Q: What is the starting design, and how does it sit on its target, a tRNA (pseudouridine(54)-N(1))-methyltransferase from Thermoprotei?

Target, possibly one domain of the enzyme: MRYIVLVVDNIGFFIDRTSVLSRCVSAAIFLSHNLRGDVIFRIFVRDGEYLITFKPTSLRNVRADEQSMGGILKKAYKAMARSIVKTKKIHHGVVLARKSFIAALKRPPETLLLYEASNGKDLRNIKLSGKYNNILYVLSSNLKYTSFEVEYFISHDFIPISVSVSPVSIDARIVLFNNEMDRRGI

Starting 69-residue minibinder: SSDRVRRALDFVQEVARYLPNKEDFEEAERLYAELERNGGRASDRLLSDVVELADKIDDREAERVLRIL

In silico complex, binder last:
Amino acid sequence: MRYIVLVVDNIGFFIDRTSVLSRCVSAAIFLSHNLRGDVIFRIFVRDGEYLITFKPTSLRNVRADEQSMGGILKKAYKAMARSIVKTKKIHHGVVLARKSFIAALKRPPETLLLYEASNGKDLRNIKLSGKYNNILYVLSSNLKYTSFEVEYFISHDFIPISVSVSPVSIDARIVLFNNEMDRRGI
Amino acid sequence: SSDRVRRALDFVQEVARYLPNKEDFEEAERLYAELERNGGRASDRLLSDVVELADKIDDREAERVLRIL
């Protein structure tokens, strides 16, 4: 299983950067015209502490295109703008909840823990042993993290990695992450 | 590993204490039964569904209970 967590600052990202988020969802959970059944994609919103979860095995009537996903993301925005407290089903396989950063990084035992860092080790050079069947990959929209988030990464032995030495968009980083995992048979 | 499944069983049992409705509790019971039935053969999909139960409880309880994993 792959758990991909995108961290954004606030709900405004869902309206001002809808196209970027749509491409991130597509990069995470689609391969060509098929869903990646082994991926869970999460968007954590720092301001307000919201978590939007995409479960590909539960998704229905969703296509691998930016327009189809844009409608779902706008629905999530409207729900967050109403300051919801209870967990809400935005769409089949898309859930909005109030969660902390710690809860957004939930994973089973024996999960390999990675985060995208500007000074991170090249992912292609990291030995991903057959000991791990599950991977958690975290990236922020600007590759910057709060002091609390950095402390959490250090205290839980997260490995700082980079999927590209070149400055590329966050959706491209998710594509490169998934491509490297596909090449390794993970 | 049997430790992964044991921790998952303990997690489901603790999460079930905070589930807000009967439907969610019945789902947790189904997942618990599947974990017991499969033991060390428990799929990564089953473990994912178990972990995702934390979305159904209050965040303060979720943070504490997730430490089991």

A: Binder helix 3 lies across target M1, R42 and K106 to P108. Helix 4 meets the stretch from target K99 to K106, and helix 1 reaches target P109 and E110. All structures and outcomes here come from computed predictions, not measurements.

Q: What does the first round, binder swaps R7->H/D55->L, do?

A: It scores far below the start. Binder R7 rests on target P109 and D55 pairs with target K106, but the variant has no reliable placement. Losing that charge pair may hurt, though the swaps cannot be separated.

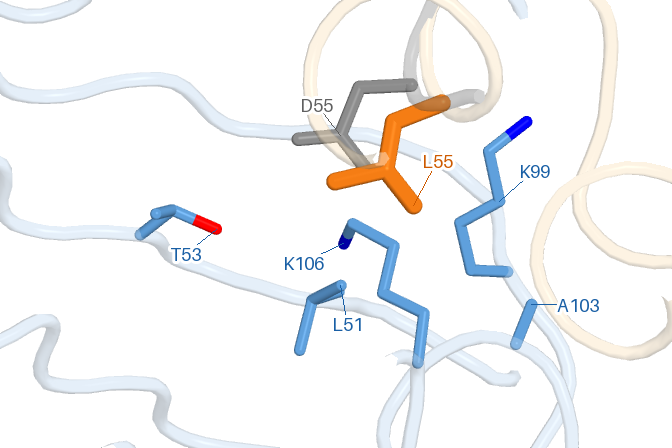
D55->L overlaid on the earlier pose, with the old side chain gray, the new one orange, and target T53, K99 and K106 blue. Here and below, any dashes link polar atoms that lie close in one sampled model; the discussion ignores those that don't recur across predictions.

Q: And L47->W?

A: Predicted binding is much weaker. Binder L47, in helix 3, only grazes target P108, and tryptophan leaves the docking uncertain, perhaps because its ring lacks room.

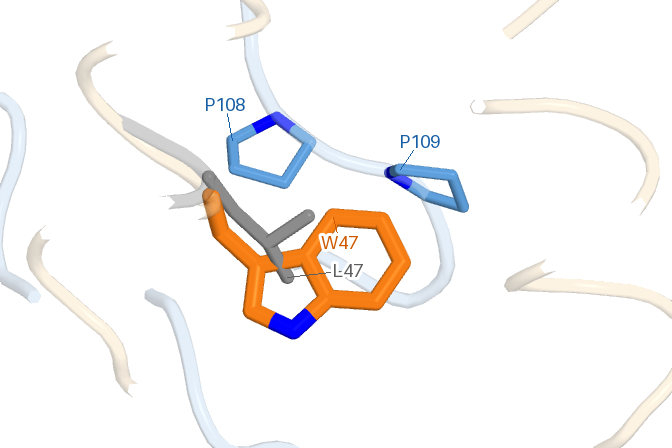
L47->W beside target P108 and P109.

Q: What about R4->K in helix 1?

A: It is predicted to be very damaging. Binder R4 forms a salt bridge with target E110. Lysine yields no convincing complex, suggesting that positive charge alone is insufficient.

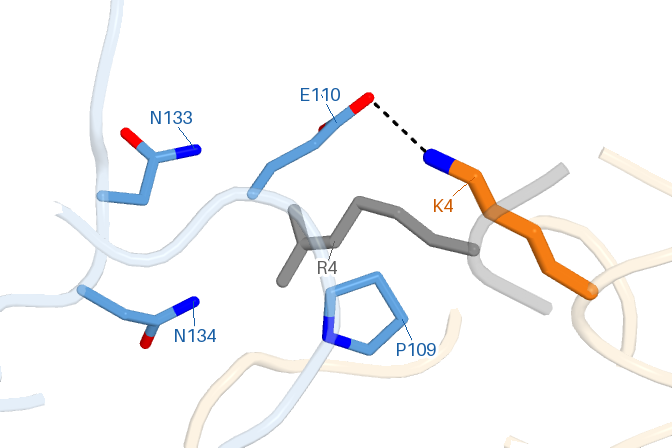
R4->K near target P109, E110 and N133.

Q: How does D44->N/S48->A fare?

A: It scores above the start and becomes the running best. Binder residue 44 trades a hydrogen bond to target N134 for packing on target M1, while residue 48 keeps M1 and adds target Y3. Binder L47 and E52 settle against target P108 and I40 respectively, though R4 loses its salt bridge. Less polar side chains may suit this hydrophobic patch, but neither swap can take sole credit.

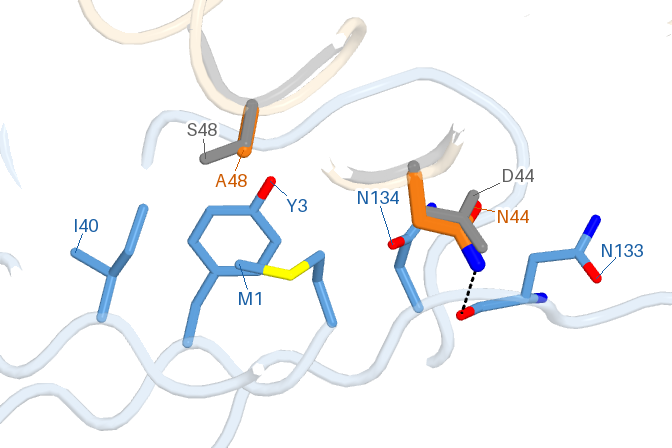
D44->N/S48->A with target M1, Y3, I40 and N134.

Q: From there, what does N44->D/E52->A do?

A: It is predicted to weaken binding greatly, and no dependable pose remains. Binder N44 had touched target M1, while E52 bridged to target R42 and K106. Removing the acid from that basic pair is a plausible cause, though the reversal at 44 may contribute.

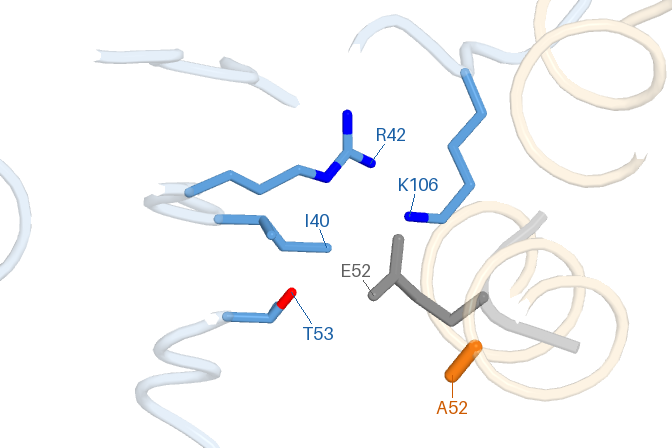
E52->A overlaid on the earlier pose, near target I40, R42 and K106.

Q: And V51->L?

A: It scores far below the running best. Binder V51 nestles against target K106, R107 and P108. Leucine reaches target Y3 but gives up P108, and binder S1, R4 and L47 lose contacts along target P108 to E110. The longer side chain may push the binder off this loop.

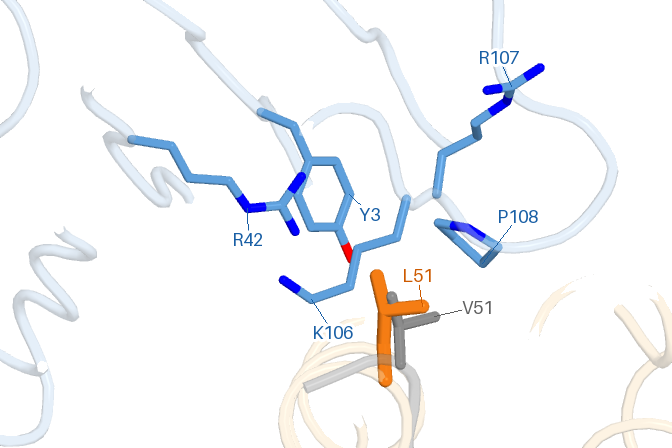
V51->L among target Y3, K106, R107 and P108.

Q: What happens with R45->Q?

A: Predicted binding is far weaker. Binder R45 hydrogen-bonds to the backbone of target G37 and leans on target T57, whereas glutamine only brushes them, probably for lack of reach. Helix 1 also rearranges, gaining some contacts but losing its packing on target P109.

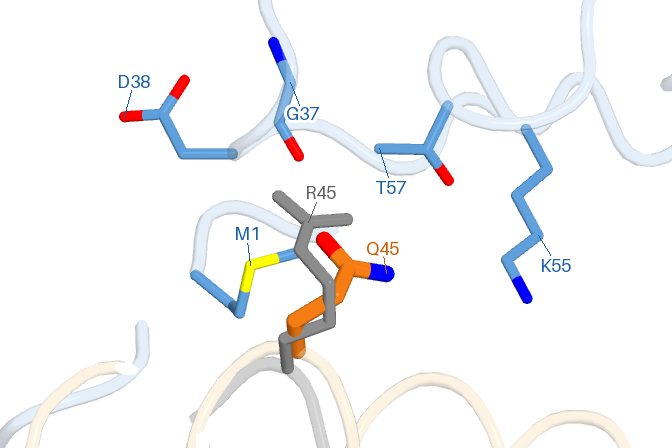
R45->Q near target G37, K55 and T57.

Q: How about R4->H/D59->N?

A: The pair is predicted to be advantageous and is carried forward. Binder H4 keeps the packing on target P109 and E110 and hydrogen-bonds to E110, as binder S1 loses its own bond there. In helix 4, N59 meets target K99 and S100 just as aspartate did. This round alone cannot apportion the gain.

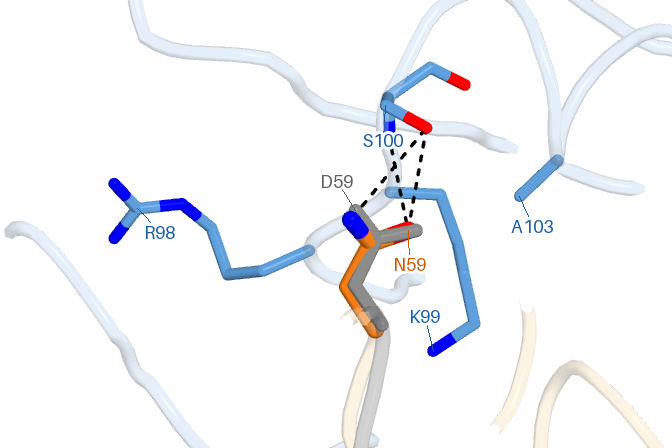
D59->N beside target R98, K99 and S100.

Q: What does R45->Y/L66->A give?

A: It scores far below the running best, with no trustworthy placement. Binder R45 had rested on target T57, and L66 on target A103 and K106. Tyrosine may fit poorly, alanine may leave a gap under helix 4, or both.

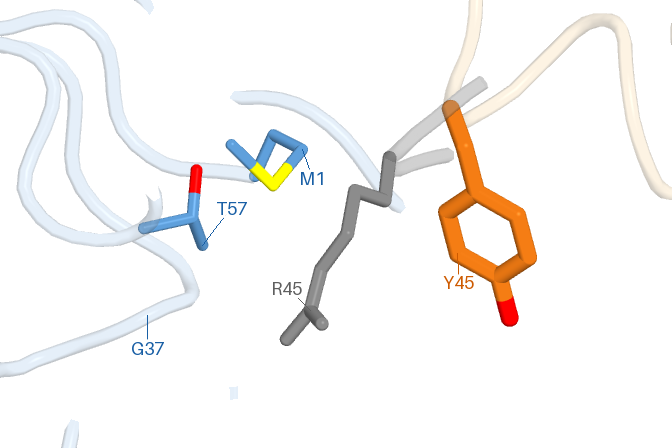
R45->Y overlaid on the earlier pose, near target M1, G37 and T57.

Q: And H4->L/N44->M?

A: These are predicted to be severely damaging, and the docking becomes uncertain. In the running best, binder H4 and N44 hydrogen-bond to target E110 and N134 respectively. Hydrophobic side chains are poor substitutes for such bonds, which may explain the loss.

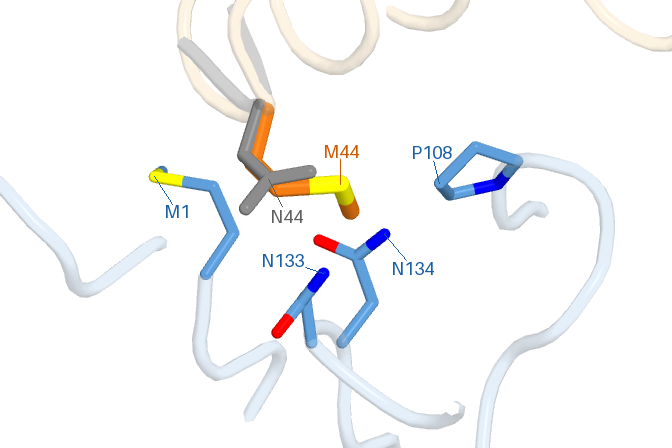
N44->M overlaid on the earlier pose, near target M1, N133 and N134.

Q: What about N59->I/L66->I?

A: Predicted binding is much weaker, without a credible complex. Isoleucine's side chain cannot reproduce binder N59's hydrogen bonding to target S100, and at 66 its branching may fit target A103 and K106 poorly. Either could be responsible.

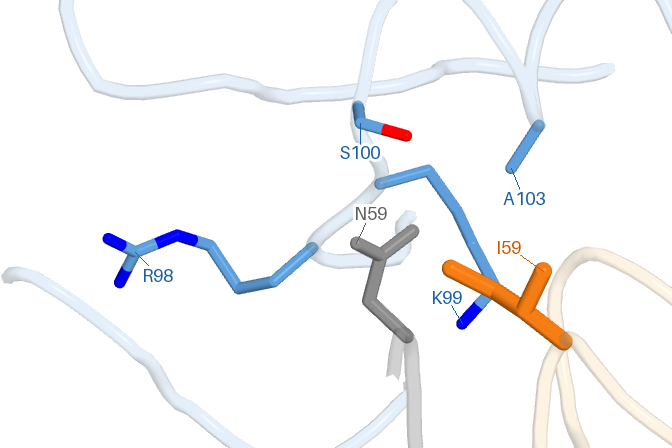
N59->I overlaid on the earlier pose, near target K99, S100 and A103.

Q: How does E52->R/E63->D turn out?

A: It is predicted to weaken binding sharply, leaving the pose unresolved. Arginine puts a positive charge where binder E52 paired with target R42 and K106, so repulsion is likely. Aspartate may also be too short to keep binder E63's contacts with target S100 and I102.

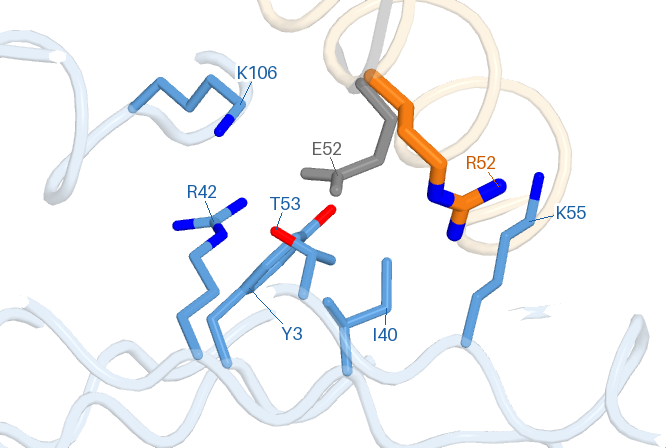
E52->R overlaid on the earlier pose, near target I40, R42 and K106.

Q: And N59->D alone?

A: It scores below the running best, so asparagine itself appears to help. Both residues pack on target K99 and S100 and hydrogen-bond to S100, so the contacts do not explain the preference.

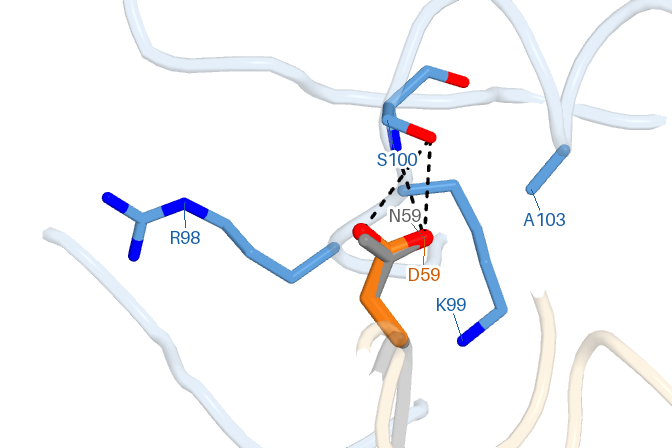
N59->D beside target R98, K99 and S100.

Q: What does K56->F do, at the end of helix 3?

A: It is predicted to strengthen binding and joins the running best. Binder K56 only skims target T87 and V95, whereas phenylalanine lies against both and target K89. The ring probably covers nonpolar parts of these side chains while removing a positive charge near K89. The gain comes despite binder E52 losing its salt bridge to target K106.

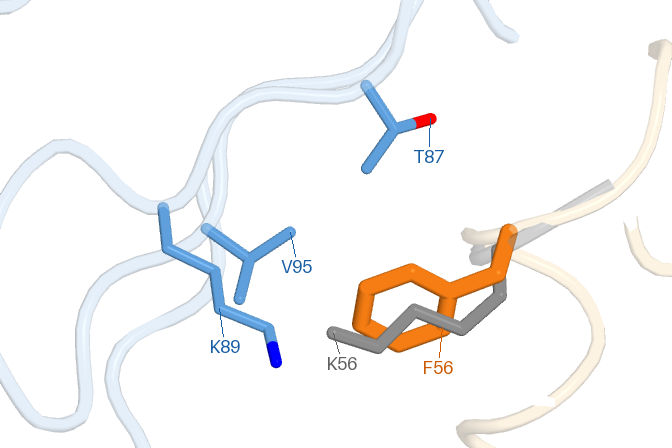
K56->F with target T87, K89 and V95.

Q: What about E63->Q?

A: Predicted binding is far weaker, and the binder cannot be placed reliably. Binder E63 hydrogen-bonds to target S100 and touches target I102. Glutamine is nearly the same size, which suggests that the negative charge matters.

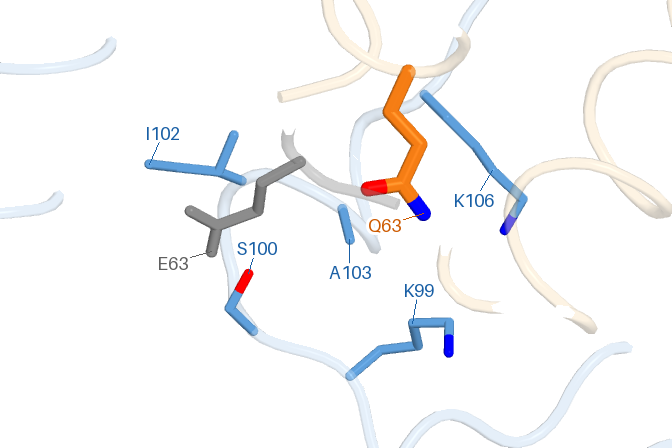
E63->Q overlaid on the earlier pose, near target K99, S100 and I102.

Q: And V51->A?

A: It scores far below the running best. Valine's packing on target K106 to P108 shrinks to a faint touch on K106, and binder H4, R45 and A54 lose contacts too. Alongside the leucine result, this suggests a site with a narrow size preference.

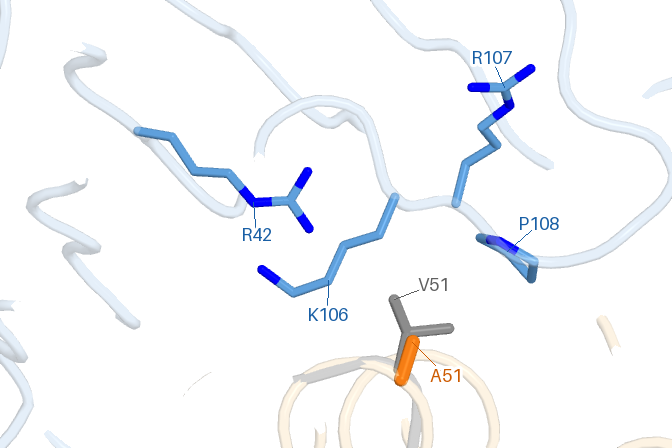
V51->A among target K106, R107 and P108.

Q: How does R45->K/F56->H fare?

A: The pair is predicted to be highly damaging. Binder R45 lies along target M1, K55 and T57 and hydrogen-bonds to target G37 and T57, but lysine scarcely reaches M1. Histidine only grazes target T87 and V95, and binder A54 comes off target K106. Both sites loosen, so neither swap takes the blame alone.

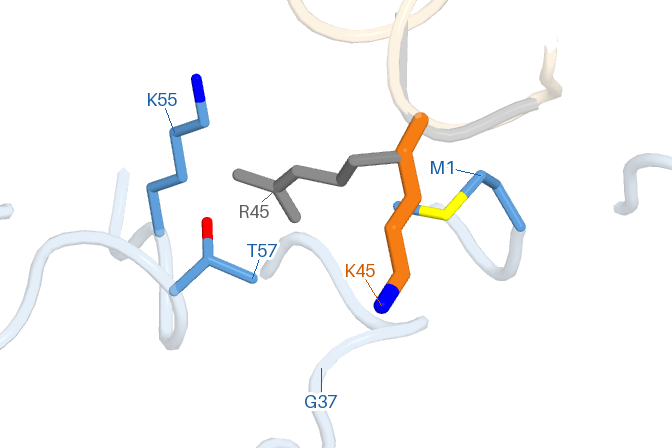
R45->K near target M1, G37, K55 and T57.

Q: Which design is best overall?

A: The one carrying R4->H/D44->N/S48->A/K56->F/D59->N, which scores far above the start and has a confidently predicted interface.

Its sequence: SSDHVRRALDFVQEVARYLPNKEDFEEAERLYAELERNGGRASNRLLADVVELADFIDNREAERVLRIL

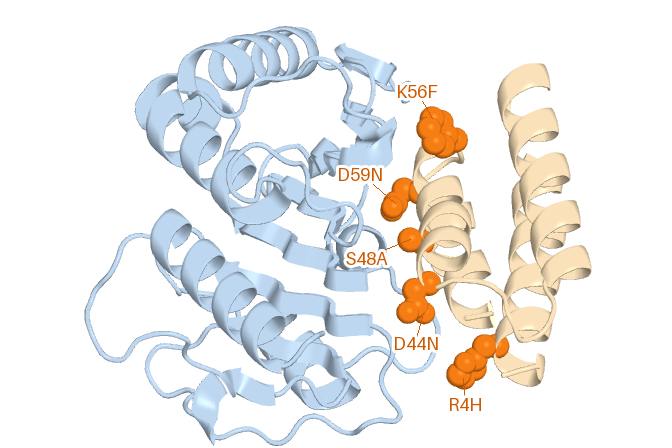
The final complex, with the target pale blue, the binder pale orange and the changed side chains as orange spheres.

Q: What does this target want from a binder?

A: The predictions favor a closely fitted helix 3: valine at binder position 51 against target K106 to P108, phenylalanine at 56 over target T87, K89 and V95, and the binder pair N44 and A48 by target M1. They also favor arginine at 45, reaching target G37 and T57, and in helix 4 a neutral N59 and acidic E63 around target S100.

On evidence from paired swaps only, they favor keeping binder E52 and D55 opposite target R42 and K106, binder L66 on target A103, and binder H4 by target E110. They argue against resizing residue 51, adding bulk at 47, or replacing hydrogen-bonding side chains with hydrophobic ones. Even swaps that look conservative, such as R4->K and E63->Q, are predicted to weaken binding greatly.